# Fitting an antibody to a Nostoc head-tail adaptor protein

A surface that mixes polar, greasy and charged groups asks several things of an antibody at once. This site on the head-tail adaptor protein of Nostoc linckia combined a loop rich in amides, strands bearing isoleucine and methionine, and several arginines. Covering the hydrophobic parts meant also accommodating polar neighbors that would otherwise be content in water.

Target sequence: MGEPFTFQPVNGQAGSKYGIFRDAYTGVDTDGVSIATVEPTIGVRLSDFSQAPRRMDICIIRGVTYRVLRSEPDGDGGSMLYLEKTGVS

Starting antibody Fv, heavy and light variable domains: VH: QVQLVQSGGGLVKPGGSLRLSCAASGFNFNDYYMSWIRQAPGKGLEWVSDIVLIADLIEYADFVKGRLTISRDNVKNSMYLHMNSLRVEDTAVYYCARNDPEGQVWGQGTLVTVSA VL: EIVMTQSPGTLSLSPGETATLSCRASQMPEYADAAWYQQRRGQAPRLLIYGDSDRATDTPDRFRGSGSGTDFILTISRLEPEDFAVYYCQYRTLDSATFGQGTKLEIK

In silico complex, binder last:
């Protein structure tokens, strides 16, 4: 089930889109020491976009601003967008 | 029709301040990635700032950081470039532009002259 | 700081010929892409190519952008009189959008 977010491409008009967001987290071992960091992602359908999302495009998800780092198509009309939280939220 | 109308330039002494205005008609600023670009007389283009108004995200070129800020007035559908501590090197025509390859819009440019 | 270097500085050609304009970034950040702008005398700049190779809507198909990483080329086939202008590349990164110094395309 997708949730709405605002997509602002570097080149083009902002619009409301839907995606499956997975927030960042850091795994810890039994001693509480950080062992992994999972970057935030949002899964989207490429047909929902007039131009495929690309690096430096902006996603605003749950009021937090992210930049797209890269897009990894899944070969089935979807793509996973890998995100970096920006400095202002 | 869709346009950007600029105002607010002029002559100022080094160390002085100016506010440049960029007013949009026919579209909402909040829907687009906007840019400020300048061009010194007889010289090339220089990137000044990129603005994502809906995200309140603004990037500035290093040579202007700390001296330029951007504000907006959503009622007037306008953005403002506040220029402080101006230097002779800031003398240029300043353009605002809408980043949309399907409908690009450029302001007409505003001359800022910084001279003793 | 990333420096964009365009070559040649000036290119003299006749209508109907093909122009090849080059742009090189001094270093490659992890992610970046290129754009190309045209500026005719006395006018505001105009975006031609973005995202390395995508044409803006009103850009004729004789304009082609190519390249990636740090090396980019604008090719203009079948030059028209209105194509004689100054061309700028722009290299967009996460926190900058640096322009090259320009290539003047002038009529021979």

All structures and binding effects here were computed, and none was measured. Numbering runs sequentially along each chain. Antibody residues are labeled heavy or light, and all others belong to the target. Each variant was compared with its parent, the best design at that point.

## The polar loop and the arginines

Heavy D31N altered a CDR-H1 residue whose backbone hydrogen-bonded to that of target A14. Next to the parent, the variant was predicted to bind equally well, and it was set aside. Asparagine kept the bond, which probably had no need of a charged side chain.

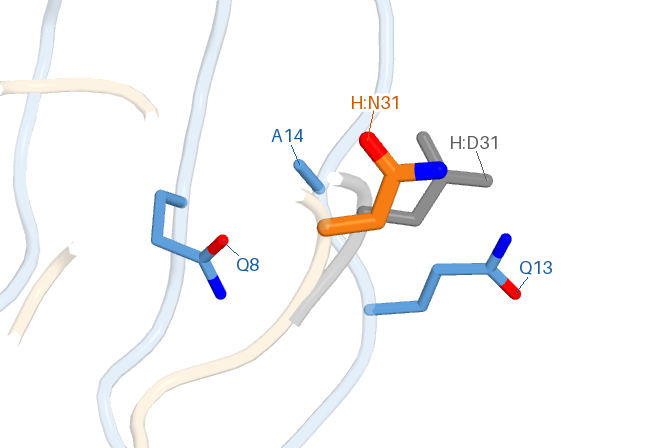
Heavy D31N near target Q8, Q13 and A14, with the old side chain in gray, the new one in orange and target residues in blue. These views use one predicted model apiece and draw its polar contacts as dashes; some don't hold up in repeat predictions, and the text doesn't count them.

Heavy L57R replaced a CDR-H2 leucine that only grazed target I58, R67 and T86. The modelled interaction suffered, so the parent stayed. The new arginine sat close to target R67, whose salt bridge with heavy E59 disappeared, and heavy I54 and A55 lost packing contacts. Repulsion between the positive charges was the likely cause.

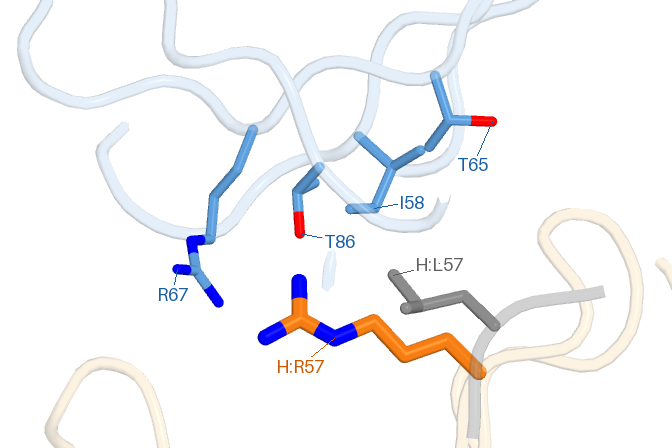
Heavy L57R beside target I58, T65, R67 and T86.

Light D54E lengthened a CDR-L2 aspartate that formed a salt bridge with target R54. With this change, predicted binding held steady, and the aspartate was retained. Glutamate found no lasting partner, suggesting that the bridge was worth little. Exposed ion pairs often are, because water solvates the separated charges well.

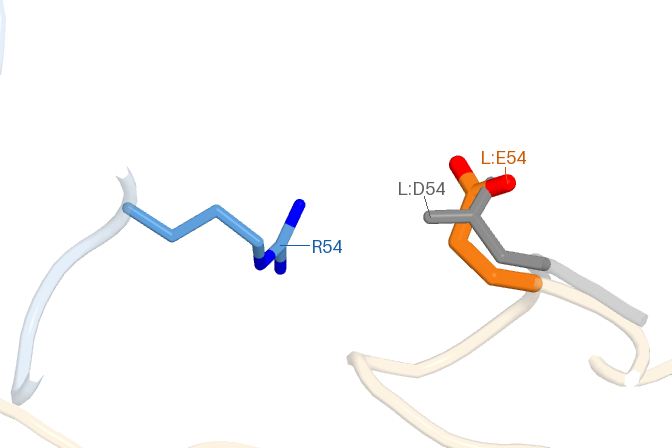
Light D54E with target R54.

Light A32V enlarged a CDR-L1 alanine that had no consistent contact with the target. The result was a predicted improvement in binding, and this variant became the parent. Valine rested against target R55 and M56, while light Y31 traded its packing against R55 for a backbone hydrogen bond. The added methyl groups probably filled unused space beside the methionine and the arginine's hydrocarbon stem.

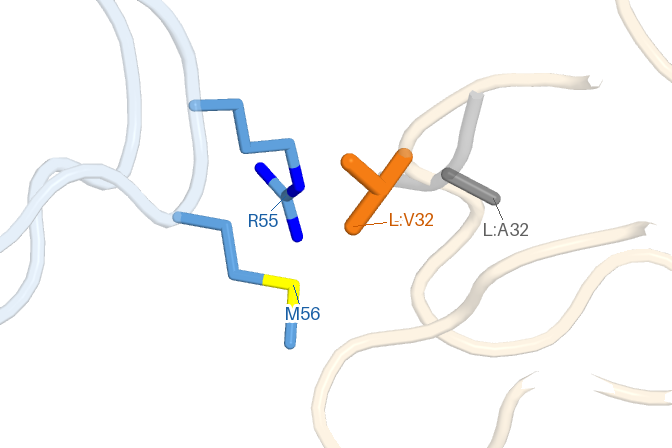
Light A32V next to target R55 and M56.

## The heavy chain along the Q8 to A14 stretch

Heavy D31V revisited an aspartate that, in the new parent, made backbone hydrogen bonds to target Q8 and A14 and both touched and hydrogen-bonded to Q13. The variant was computed to bind worse than the parent and was dropped. Valine lay against Q13 and A14 and kept the A14 bond, but lost those to Q8 and Q13. Heavy Y32 also lost its backbone bond to Q8. Branching so near the main chain may have disturbed the loop's fit.

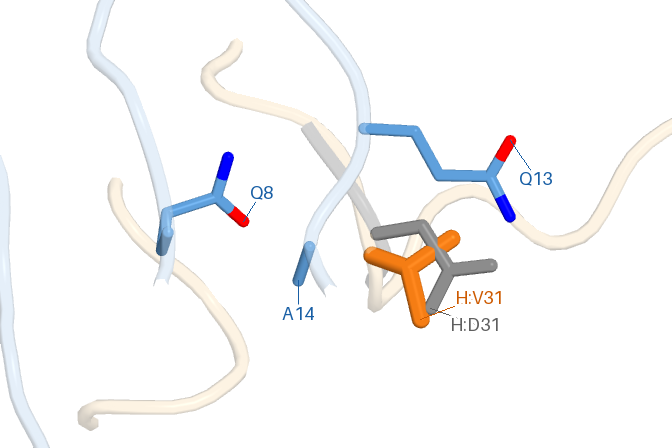
Heavy D31V with target Q8, Q13 and A14.

Heavy Y33G removed a CDR-H1 ring that leaned on target V10. The predicted interaction weakened, and the tyrosine stayed. Glycine merely brushed Q8, and heavy Y32, light Y31 and light Y50 lost contacts too. Removing the side chain probably uncovered hydrophobic surface and loosened the loop.

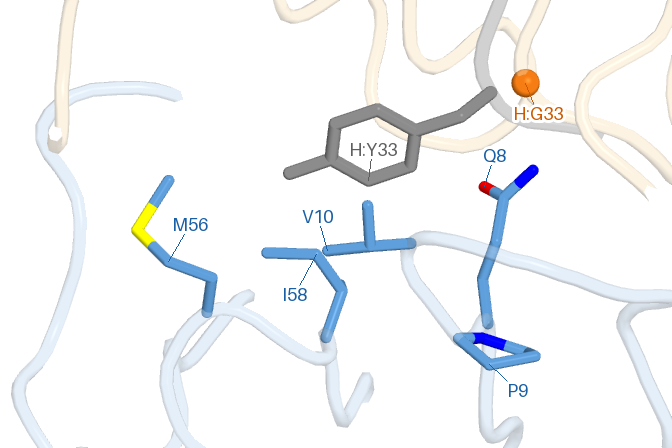
Heavy Y33G facing target Q8, P9, V10, M56 and I58.

Heavy P101A replaced a CDR-H3 proline that sat against target N11. Once it was introduced, modelled binding improved, and the change was carried forward. Alanine formed a backbone-to-backbone hydrogen bond with N11. Proline lacks an amide hydrogen and restricts the main chain, so its removal plausibly allowed this pairing, next to the existing one between heavy N99 and target G12.

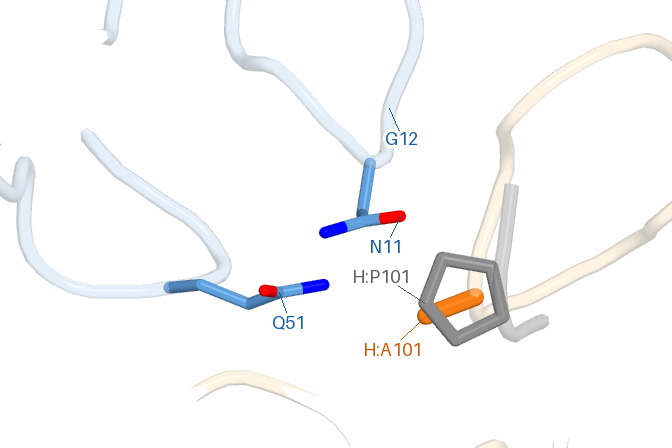
Heavy P101A near target N11, G12 and Q51.

Heavy Y32E exchanged a CDR-H1 tyrosine that covered target G12 and Q13 and made a backbone hydrogen bond to Q8. What followed was a predicted decline in binding, leaving the parent in place. Glutamate touched and hydrogen-bonded to Q13 but gave up G12 and Q8, and heavy D31 lost its hold on Q8 and Q13. A flat ring probably suited the exposed backbone at glycine better than a second acid beside heavy D31 did.

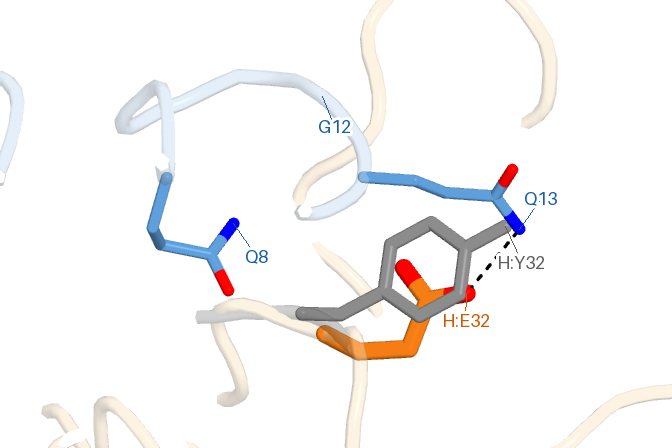
Heavy Y32E with target Q8, G12 and Q13.

## The hydrophobic strands and the surrounding rim

Light D54T took the charge off the aspartate paired with target R54. This variant was expected to bind as well as the parent and was not adopted. Threonine only skimmed Q51 and R54. As with glutamate, losing the salt bridge seemed to cost little.

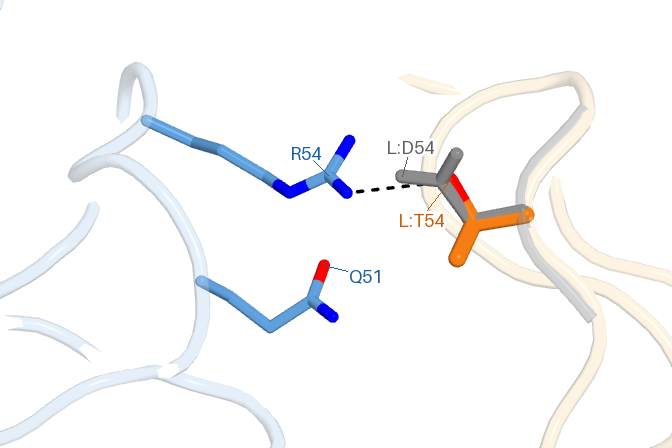
Light D54T beside target Q51 and R54.

Heavy A55I + light L94F enlarged two side chains. The CDR-H2 alanine now only just reached target I58, I60 and T65, and the CDR-L3 leucine lay against R67. The computed interaction benefited, and both changes entered the parent. Isoleucine fitted against I58, I60, T65 and V88, while phenylalanine spanned R55, M56 and R67. Burying more nonpolar surface probably helped, and aromatic rings generally pair well with arginine and methionine. Neither change was tried alone, so their shares remained unknown.

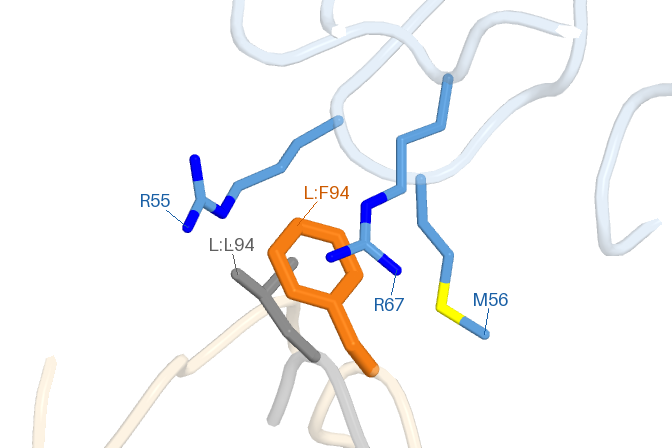
Light L94F with target R55, M56 and R67.

Heavy N30M + heavy A101L altered a CDR-H1 asparagine at the fringe of target Q8 and the alanine bonded to the N11 backbone. With the pair introduced, predicted binding declined, and both were discarded. Methionine remained marginal. Leucine pressed against N11 and Q51 without the backbone bond, and heavy E102 lost a hydrogen bond to target S50. Bulk at heavy 101 may have pushed CDR-H3 out of place, although the methionine could have contributed.

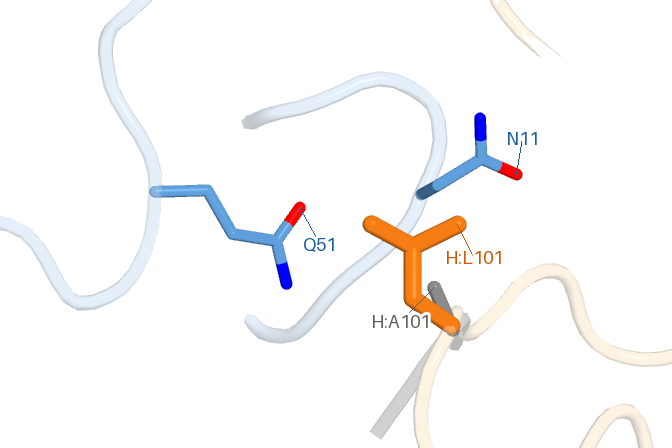
Heavy A101L near target N11 and Q51.

Heavy V52I extended a CDR-H2 valine in glancing contact with target Q8 and I58. It brought no shift in predicted binding, and valine was kept. Isoleucine still only brushed Q8, so the extra carbon apparently found nothing useful to cover.

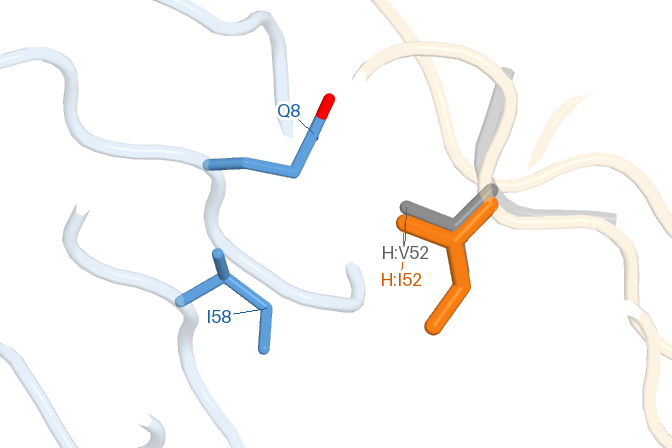
Heavy V52I with target Q8 and I58.

Heavy Y33I replaced the tyrosine, which by now lay across target Q8, P9, V10 and I58. The variant was modelled to bind about as well as the parent, which stayed. Isoleucine held Q8 and V10, and heavy V52 took up contact with I58. Together with the glycine result, this suggested that the position needed hydrophobic bulk but not necessarily a ring.

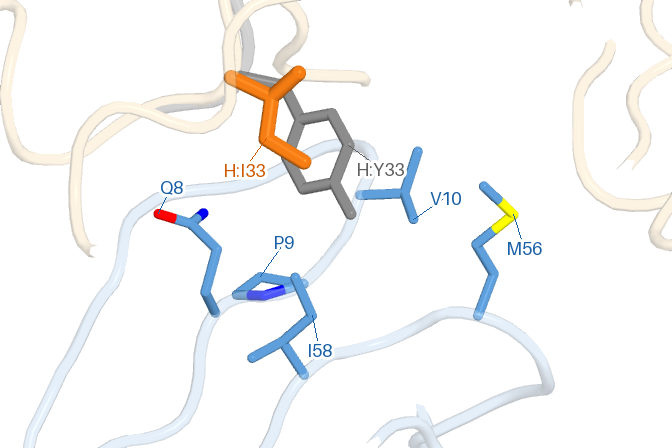
Heavy Y33I facing target Q8, P9, V10, M56 and I58.

Heavy D31F put a ring in place of the aspartate bonded to target Q8, Q13 and A14. The predicted interaction was essentially unaffected, and the change was not kept. Phenylalanine gave up Q13, settled against A14 and preserved the backbone bonds to Q8 and A14. Since asparagine and phenylalanine were tolerated and valine was not, main-chain geometry probably mattered more here than charge.

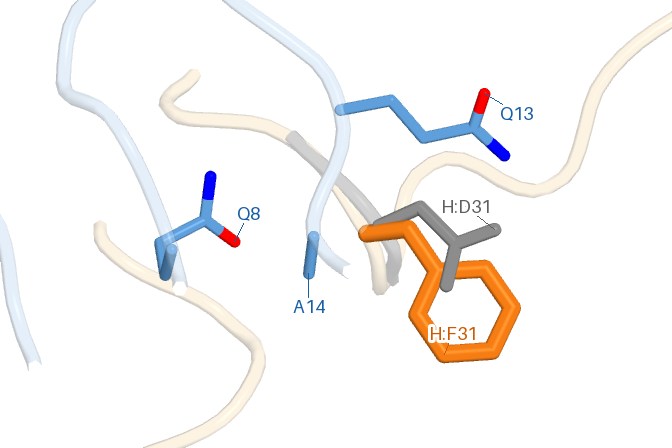
Heavy D31F with target Q8, Q13 and A14.

## The light chain around target R54 and M56

Light Y50D + light D54P replaced a framework tyrosine resting on target N11 and Q51, along with the aspartate bridged to R54. With these changes, computed binding fell sharply, and the parent was retained. The new aspartate hydrogen-bonded to N11 and took over the R54 salt bridge, but proline made no stable contact and light V32 lost M56. The new polar bonds apparently could not make up for the missing ring, a loop distorted by proline, or both. Earlier variants argued against blaming the loss of light D54's charge alone.

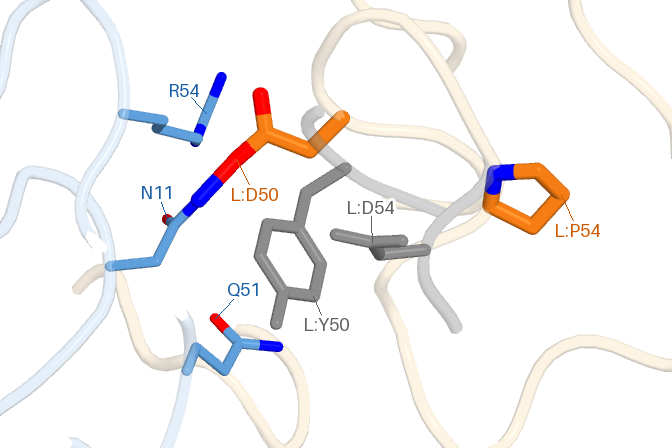
Light Y50D + light D54P near target N11, Q51 and R54.

Light R92F swapped out a CDR-L3 arginine that lay against target V10 and M56. The outcome was a predicted drop in binding, so arginine stayed. Despite being hydrophobic, phenylalanine made no sustained contact with the target. The long, flexible arginine stem probably reached a surface that the rigid ring could not.

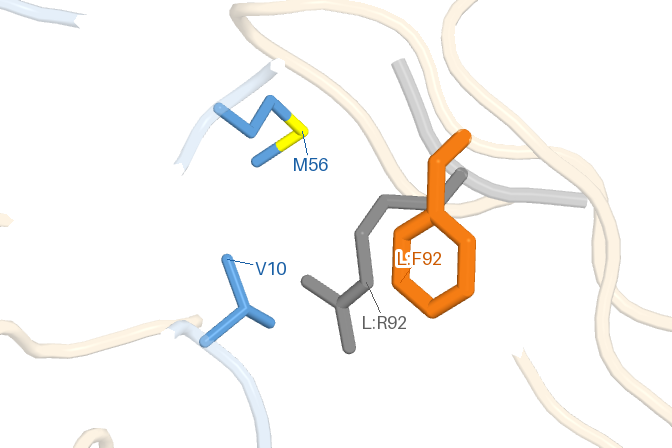
Light R92F with target V10 and M56.

## The whole interface

The best design carried heavy A55I + heavy P101A + light A32V + light L94F. It was predicted to bind far better than the starting antibody, and its interface was modelled with confidence.

Final sequence: VH: QVQLVQSGGGLVKPGGSLRLSCAASGFNFNDYYMSWIRQAPGKGLEWVSDIVLIIDLIEYADFVKGRLTISRDNVKNSMYLHMNSLRVEDTAVYYCARNDAEGQVWGQGTLVTVSA VL: EIVMTQSPGTLSLSPGETATLSCRASQMPEYVDAAWYQQRRGQAPRLLIYGDSDRATDTPDRFRGSGSGTDFILTISRLEPEDFAVYYCQYRTFDSATFGQGTKLEIK

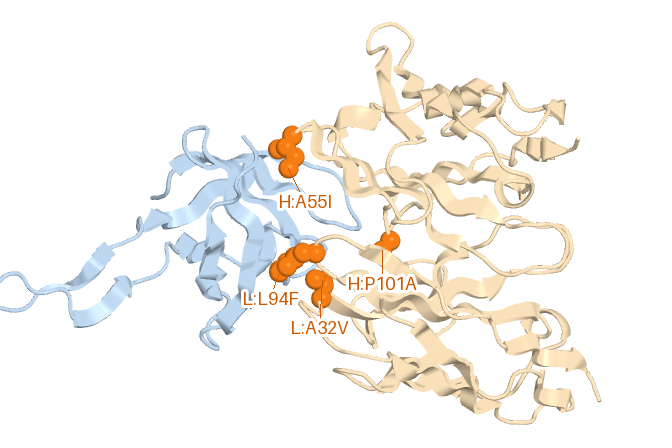
The final complex, with the target in pale blue, the antibody in pale orange and side chains that differ from the start as orange spheres.

Along the target's polar loop, the predictions favored backbone pairing: heavy D31 with A14, heavy N99 with G12 and a small, non-proline residue at heavy 101 with N11. They preferred tyrosine to glutamate at heavy 32, over G12 and Q13, and a substantial hydrophobic side chain at heavy 33, over V10.

Around target R55 and M56, they favored valine at light 32 and the long reach of light R92. As a pair, they also favored phenylalanine at light 94, stretching to R67, and isoleucine at heavy 55, on the I58 and I60 patch. The salt bridge to target R54 appeared dispensable.

The predictions argued against a positive charge at heavy 57 beside target R67, valine at heavy 31, glycine at heavy 33 and phenylalanine at light 92. They also disfavored heavy N30M + heavy A101L and, most strongly, light Y50D + light D54P. Overall, they favored a binder that pairs with the target's exposed backbone and fills the nearby gaps with well-fitted nonpolar side chains.